Engineer: This site on the Bacillaceae cell division protein FtsK is mostly helical and crowded with carboxylates. How does a nanobody pay for taking water away from so much charge?

The target sequence is: MSDQYLSDEIAEKHYEEAKEFVIAMQAASVSMMQRRFRIGYMSAAKIIDCLEENGIIGPYEGSKPRKILIQK

The starting nanobody, numbered sequentially, is: QVQLVETGGGLVQTGGSLRLSCKASGRTSDIKAVGWFRQAPGKERDFVAKIVWRYDRTTYADSVKGRFTISRDNASNMVYLLMNNLKPEDTAVYYCAAIDIGRAVFSRPKNYDYWGQGTQVTVSS

Predicted structure:
């Protein structure tokens, strides 16, 4: 595995737990992922990207919080 | 069962442009995302760009951001990669690949279920 995929690999590793966390908290942000998993910005941002791409959270809305698309 | 065919590769000078096309056929309703990857001799297959059907969200590798544009045409089952300001380091075989609707979307090659045969892009000095 090359270094170019390291942050992708970290995001994939944490994805399912991140999904559960976001659904439970009904909130999602890069800083939440950084604190929860003790990971850097790039990996945390990719977790957020993956959650959006997979329909767990809505798209970036500027100053507004991300919508959580899965109930509970 | 989905088939992907790439076209549009070729030889171009540094600073030039090419547009690659990926034609999807078969059970195309089973696709939720398409990515482009490239492989230079002796190197592993690298992520270039992807487009996800959800919101038409696009993602680019840092090395191509601002120069390449991925897009799709729903009506024709086509995905395009417009490559501008090409450099010798862009020389590679380019592959389109697709993620099945039942799978989670990610960016590494192992996450893609269907692959094209590849098209050669050569950028000369």
């Amino acid at each position: 595995m090359s270094d170019q995929y390291l942050s992708d690999e970290i995001a994939e590793k944490h994805y399912e737990e991140a999904k559960e966390f976001v659904i439970a908290m009904q909130a999602a942000s890069v800083s939440m992922m950084q604190r929860r998993f003790r990971i850097g910005y790039m990996s945390a941002a990719k977790i957020i990207d993956c959650l959006e791409e997979n329909g767990i959270i809505g798209p970036y809305e500027g100053s507004k919080p991300r919508k959580i698309l899965i109930q509970k | 069962q989905v088939q992907l065919v790439e076209t549009g590769g070729g030889l171009v000078q540094t600073g030039g442009s090419l547009r690659l096309s990926c034609k999807a056929s078969g059970r195309t309703s089973d696709i939720k995302a398409v990515g482009w990857f490239r492989q230079a001799p002796g190197k592993e297959r690298d992520f270039v760009a992807k487009i996800v059907w959800r919101y038409d969200r696009t993602t680019y590798a840092d090395s191509v951001k601002g120069r390449f544009t991925i897009s799709r045409d729903n009506a024709s089952n086509m995905v395009y990669l417009l490559m501008n300001n090409l450099k010798p380091e862009d020389t590679a075989v380019y592959y389109c690949a697709a993620i099945d609707i039942g799978r989670a979307v990610f960016s590494r090659p192992k996450n893609y279920d269907y692959w094209g045969q590849g098209t050669q892009v050569t950028v000369s000095s």

Analyst: That depends on how well its side chains replace the water. None of these binders has been made or assayed; structures and outcomes alike are computed. Each step alters the template, the best design so far. Changed residues are the binder's, and the partners they touch are the target's.

Engineer: Start in CDR3. Ser107 grazes target Tyr5 and Asp8, while Arg108 lies against Tyr5, Asp8 and Glu9 and salt-bridges Glu12. Briefly: Ser107Tyr with Arg108Thr, and predicted binding?

Analyst: Impairs it. Tyr107 reaches target Asp8 and Lys46, but Thr108 keeps only a hydrogen bond to Glu12, probably a poor substitute for arginine's charge and reach.

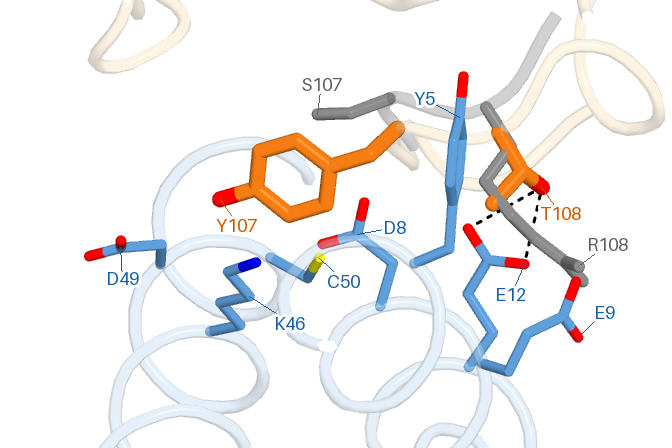
Ser107Tyr and Arg108Thr near target Tyr5, Asp8 and Glu12, with old side chains gray, new ones orange and target residues blue. In every panel, a dashed line is a polar contact in that particular model; the text goes by what most predictions agree on, which may be fewer bonds.

Engineer: Arg57 in CDR2 salt-bridges target Asp49, Glu52 and Glu53; Asn111 in CDR3 skims Glu12. Is Arg57Asn with Asn111Gly predicted to bind more strongly or more weakly?

Analyst: Far more weakly, with no reliable placement on the target. Removing a cation from that acidic cluster may be responsible, though either change could contribute.

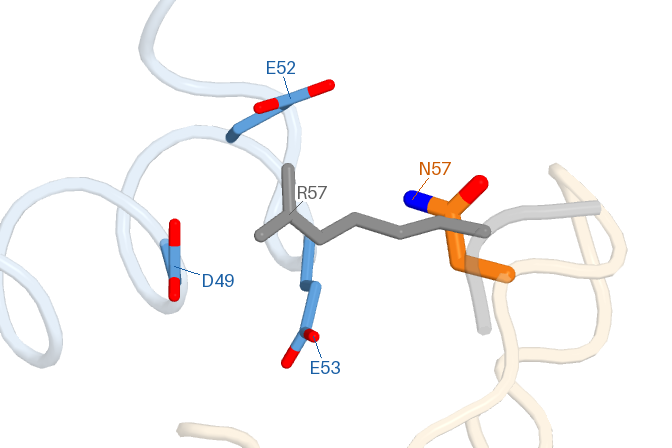
Arg57Asn beside target Asp49, Glu52 and Glu53.

Engineer: Is the interaction likely to be reinforced by Arg108His with Asn111Phe, at the residues that bridge and skim target Glu12?

Analyst: No, likely undermined. His108 hydrogen-bonds to target Asp8 and Glu9, and Phe111 rests against Glu12. Histidine is mostly neutral, which may leave the lost salt bridge uncompensated.

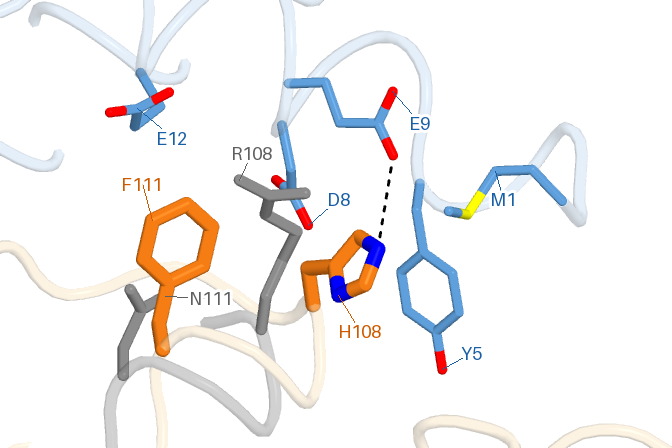
Arg108His and Asn111Phe near target Asp8, Glu9 and Glu12.

Engineer: Arg54 in CDR2 touches target Gly55, and Ser107 sits lightly by Tyr5 and Asp8. Should Arg54Lys with Ser107Tyr let the binder engage more strongly?

Analyst: No, much less strongly in the prediction. No dependable complex emerges, so contacts cannot explain it.

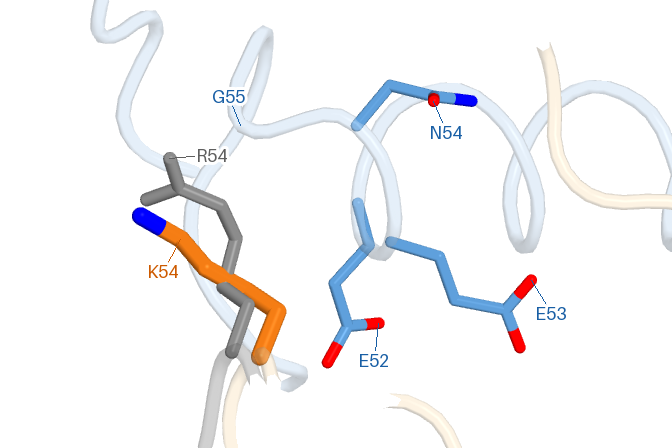
Arg54Lys near target Glu53, Asn54 and Gly55.

Engineer: Phe106 nestles against target Glu12, Tyr15 and Cys50, next to Ser107 and its faint contacts. Briefly: Phe106Leu with Ser107Gly, and modelled binding?

Analyst: Impairs it. Gly107 makes a backbone hydrogen bond to target Asp8, but Leu106 loses Tyr15. Leucine may fill this patch less well than a flat ring.

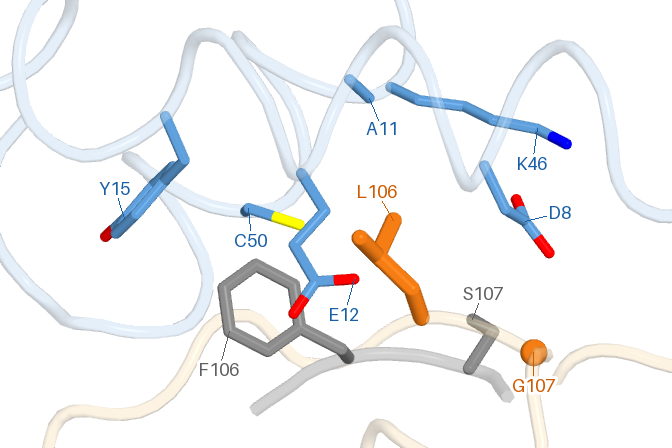
Phe106Leu and Ser107Gly near target Asp8, Glu12, Tyr15 and Cys50.

Engineer: Take Arg108Val alone, replacing the side chain that spans target Tyr5 to Glu12. Pick the word for its predicted binding: stronger or weaker?

Analyst: Weaker. Val108 touches only target Tyr5. This isolates position 108 and suggests that it needs length and positive charge to reach the acids.

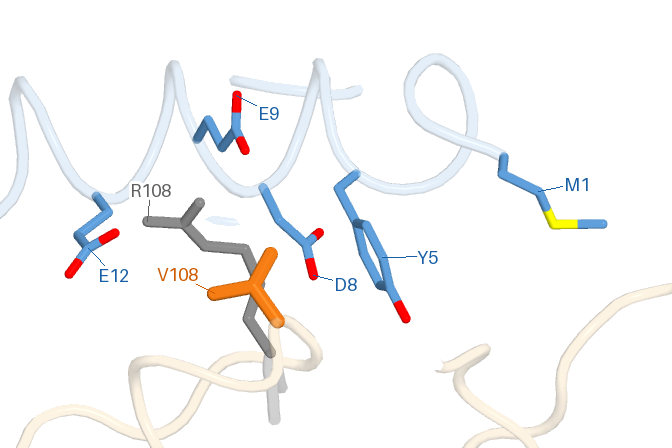
Arg108Val beside target Tyr5, Asp8, Glu9 and Glu12.

Engineer: Arg57 faces the acidic cluster, and Asn111 just reaches target Glu12. Is the interaction likely to be reinforced by Arg57Asn with Asn111Arg?

Analyst: No, likely badly undermined, and the binder has no trustworthy placement. A cation added at 111 apparently cannot replace the one removed at 57, and may itself be harmful.

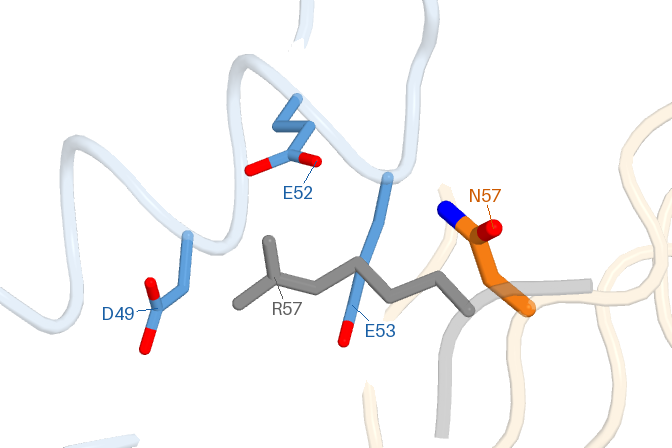
Arg57Asn facing target Asp49, Glu52 and Glu53.

Engineer: Arg54 meets target Gly55, and Ala104 in CDR3 brushes Asn54. Will Arg54Ile with Ala104Arg let the binder engage more strongly?

Analyst: Yes, more strongly by prediction, and this becomes the template. Ile54 leans on target Glu53. Arg104 lies along Tyr15 and salt-bridges Glu16, despite the like charge of nearby Lys19. The new ion pair plausibly helps, but the credit cannot be divided.

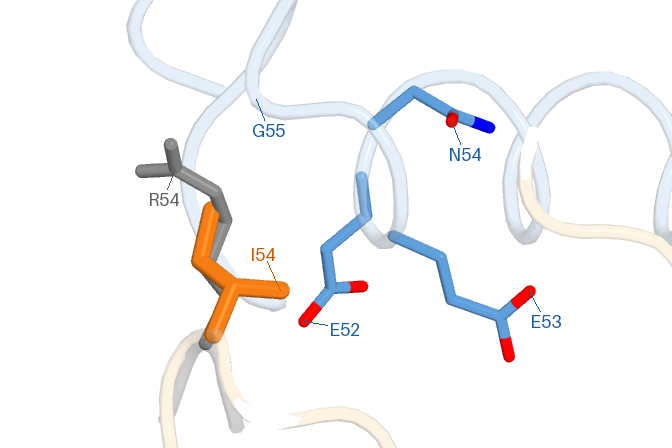
Arg54Ile near target Glu52, Glu53 and Asn54.

Engineer: Phe106 still sits against target Glu12, Tyr15 and Cys50. Briefly: Phe106His and predicted binding?

Analyst: Impairs it greatly. His106 hydrogen-bonds to target Glu12 but leaves Tyr15 and Cys50, and some framework contacts vanish. The patch seems to prefer a larger, nonpolar ring.

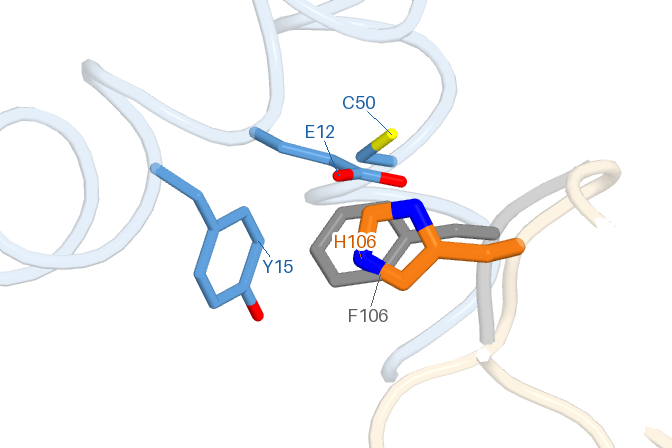
Phe106His beside target Glu12, Tyr15 and Cys50.

Engineer: Tyr55 in CDR2 rests on target Pro59. Val105 touches Glu53 and Asn54, with a backbone hydrogen bond to the latter. Is Tyr55Phe with Val105Leu predicted to be stronger or weaker?

Analyst: Far weaker. Phe55 keeps target Pro59 and adds Glu52, but the hydrogen bond at 105 disappears. Leucine's different branching may displace the backbone.

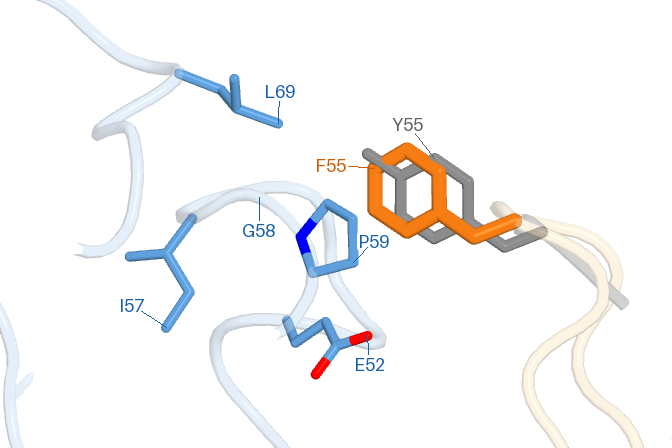
Tyr55Phe near target Glu52, Gly58 and Pro59.

Engineer: Arg104 contacts target Tyr15 and Glu16, and in this template Asn111 hydrogen-bonds to Glu12. Is the interaction likely to be reinforced by Arg104Ala with Asn111Tyr?

Analyst: No, likely undermined. Tyr111 still hydrogen-bonds to target Glu12, but Ala104 gives up Tyr15 and the Glu16 bridge. That fits a useful Arg104 without isolating it.

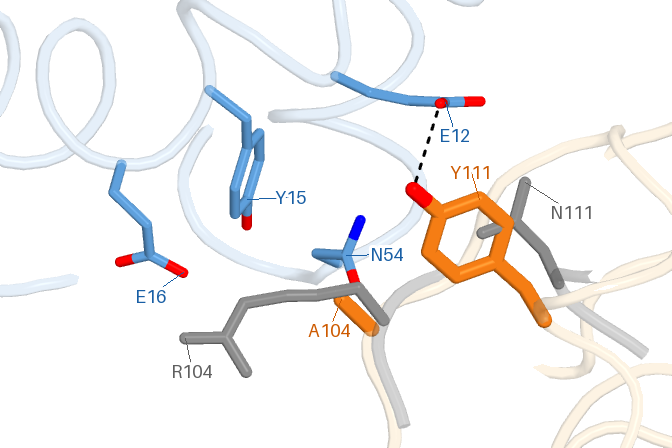
Arg104Ala and Asn111Tyr near target Glu12, Tyr15 and Glu16.

Engineer: Lys50 in CDR2 salt-bridges target Glu53, and Tyr55 covers Pro59. Should Lys50Asn with Tyr55Lys let the binder engage more strongly?

Analyst: No, the prediction is much weaker, without a credible docked arrangement. Losing the ion pair, the ring against proline, or both could account for it.

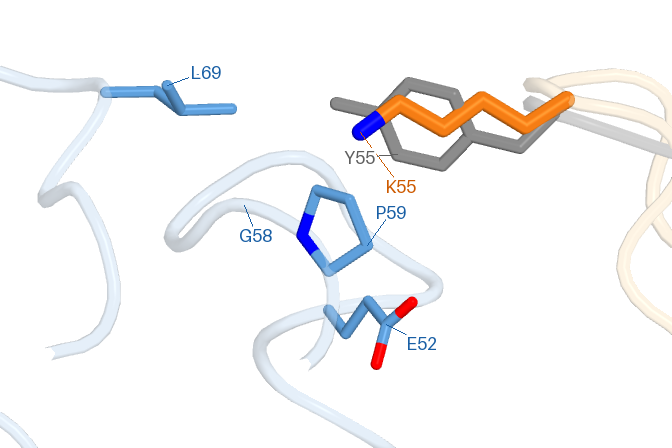
Tyr55Lys, overlaid on the template's pose, near target Glu52 and Pro59.

Engineer: Ser107 only grazes target Tyr5 and Asp8. Briefly: Ser107Gly alone, and computed binding?

Analyst: Improves it, so Gly107 joins the template. Its contacts stay faint and do not explain the gain, though glycine may ease the loop's conformation. The earlier loss in the pair with Phe106Leu now points toward the leucine.

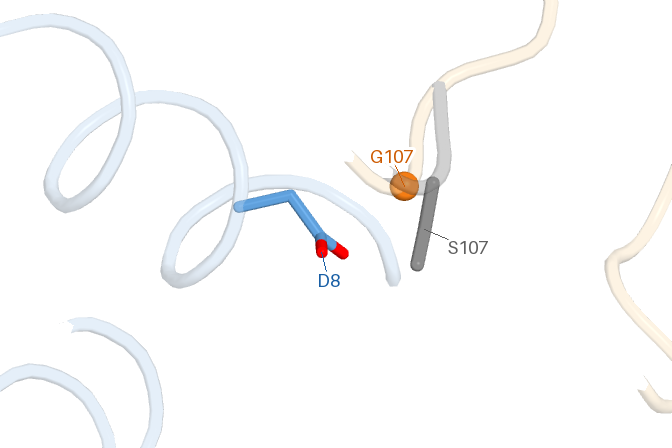
Ser107Gly beside target Asp8.

Engineer: Val52 in CDR2 presses against target Glu53, and Asn111 hydrogen-bonds to Glu12. Is Val52Lys with Asn111Met expected to be stronger or weaker?

Analyst: Far weaker, and its placement is uncertain. Lysine might crowd the cations already around target Glu53, and methionine cannot donate asparagine's side-chain hydrogen bond.

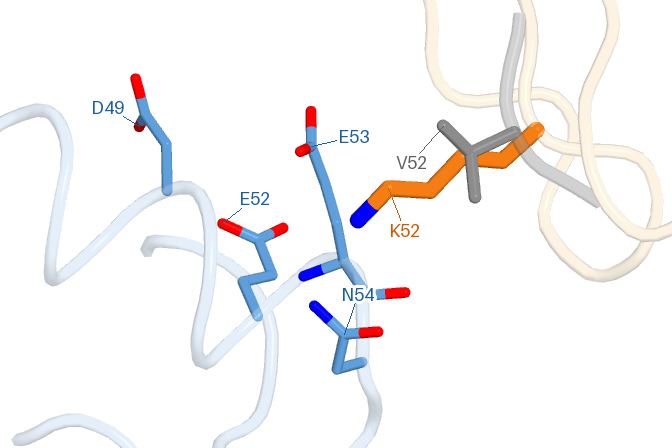
Val52Lys, overlaid on the template's pose, near target Asp49 and Glu53.

Engineer: Is the interaction likely to be reinforced by Asn111Val alone, replacing that hydrogen-bond partner of target Glu12?

Analyst: No, likely severely undermined. Val111 hardly reaches Glu12, and a new bridge from binder Arg108 to target Glu9 does not compensate. Asparagine's small, polar side chain seems to matter, so changes at 111 may have burdened earlier pairs too.

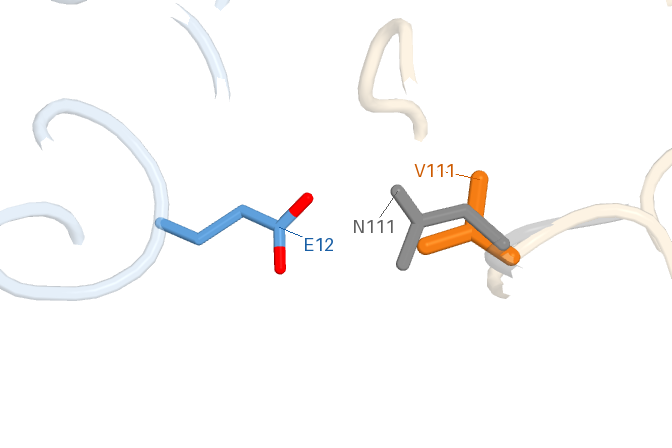
Asn111Val beside target Glu12.

Engineer: Val105 touches target Glu53 and bonds through its backbone to Asn54; Arg108 spans Tyr5 to Glu12. Will Val105Asn with Arg108Lys let the binder engage more strongly?

Analyst: No, far less strongly as modelled. Lys108 retains arginine's partners, while Asn105 trades the Asn54 bond for one to Glu53. That casts suspicion on 105 without clearing the lysine.

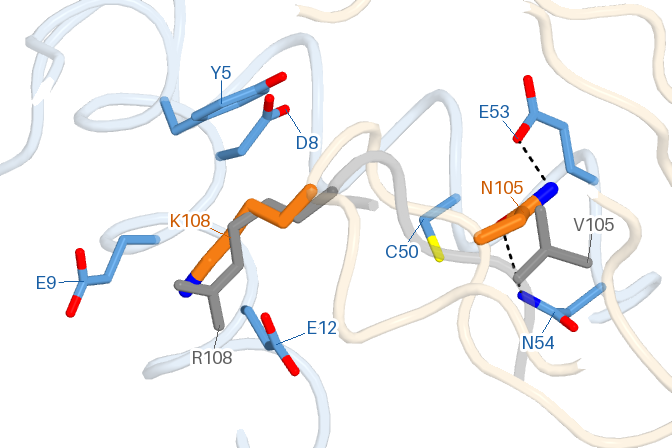
Val105Asn and Arg108Lys near target Glu12, Glu53 and Asn54.

Engineer: Val105 and Asn111 hydrogen-bond to target Asn54 and Glu12, respectively. Briefly: Val105Leu with Asn111Tyr, and predicted binding?

Analyst: Impairs it sharply. Leu105 touches Glu53 and Tyr111 touches Glu12, but both hydrogen bonds are gone. Added bulk apparently cannot stand in for them.

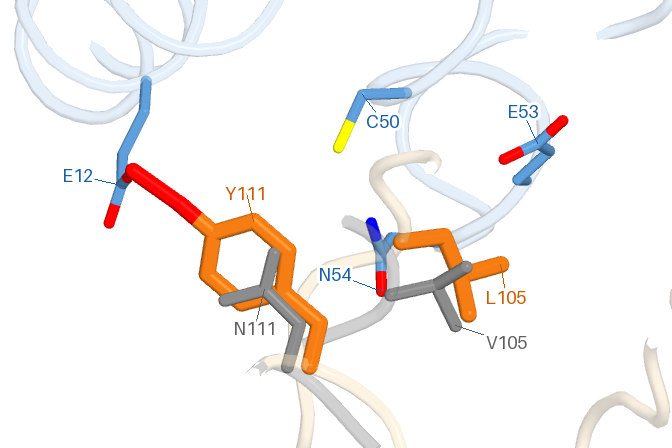
Val105Leu and Asn111Tyr near target Glu12, Glu53 and Asn54.

Engineer: Gly107 lies near target Tyr5 and Asp8, and Asn111 bonds to Glu12. Is Gly107Lys with Asn111Lys predicted to be stronger or weaker?

Analyst: Far weaker, with no convincing bound position. Cations seem a natural match for these acids, but long side chains may not fit here.

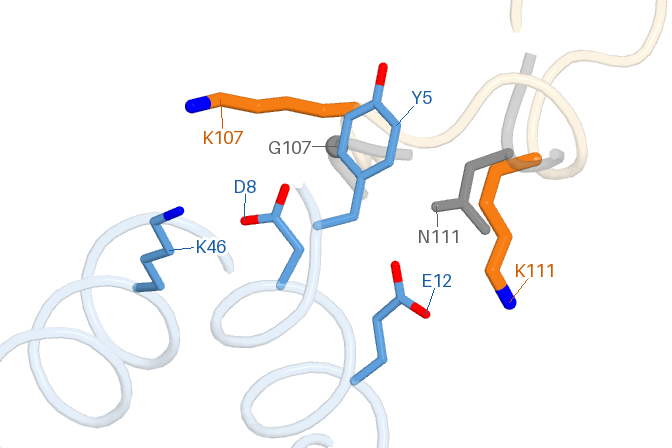
Gly107Lys and Asn111Lys near target Asp8, Glu12 and Lys46.

Engineer: Tyr55 rests on target Pro59, and Arg57 bridges Asp49, Glu52 and Glu53. Is the interaction likely to be reinforced by Tyr55Phe with Arg57Lys?

Analyst: Yes, likely reinforced, and both enter the template. Phe55 covers target Glu52, Gly58 and Pro59, while Lys57 keeps the bridges to Asp49 and Glu53. Broader ring contact with the charge preserved may explain it, though neither change is isolated. It also suggests that Val105Leu drove the earlier loss with Phe55.

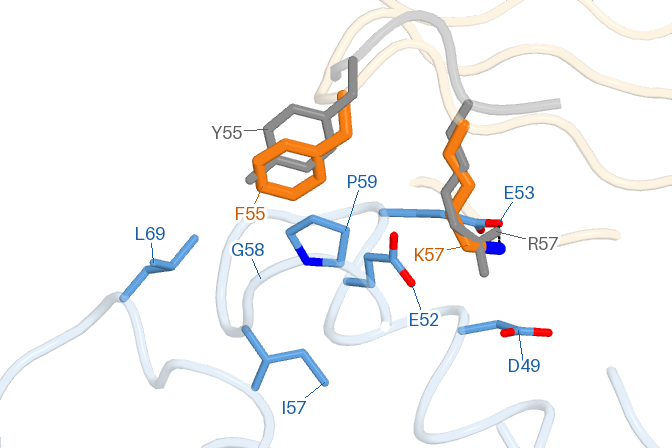
Tyr55Phe and Arg57Lys near target Asp49, Glu52, Glu53 and Pro59.

Engineer: Which design is best overall?

Analyst: This one, carrying Arg54Ile, Tyr55Phe, Arg57Lys, Ala104Arg and Ser107Gly. It is predicted to bind far better than the start, with a confidently modelled interface.

Its sequence is: QVQLVETGGGLVQTGGSLRLSCKASGRTSDIKAVGWFRQAPGKERDFVAKIVWIFDKTTYADSVKGRFTISRDNASNMVYLLMNNLKPEDTAVYYCAAIDIGRRVFGRPKNYDYWGQGTQVTVSS

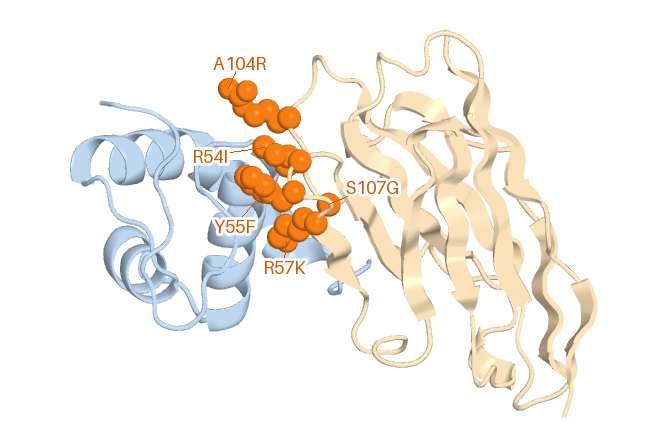
The final complex, with the target pale blue, the binder pale orange and side chains that differ from the start as orange spheres.

Engineer: So what does this target want?

Analyst: The predictions favor well-placed cations: binder Lys50 and Lys57 at the target's Asp49 and Glu53, Arg104 at Glu16, and Arg108 at Glu12. They favor nonpolar rings at 106, against target Tyr15 and Cys50, and at 55, against Pro59, with Val52 and Ile54 beside target Glu53.

They also favor compact residues in CDR3: Val105 with its backbone bond to target Asn54, Gly107, and Asn111. Binder framework residues 45 to 47 and Pro109 hold the target around Gln4 and Tyr5.

The predictions argue against neutralizing 57 or 108, shrinking Phe106 or making it polar, and replacing Val105 or Asn111. Even on this acidic surface, added positive charge appears useful only where it fits.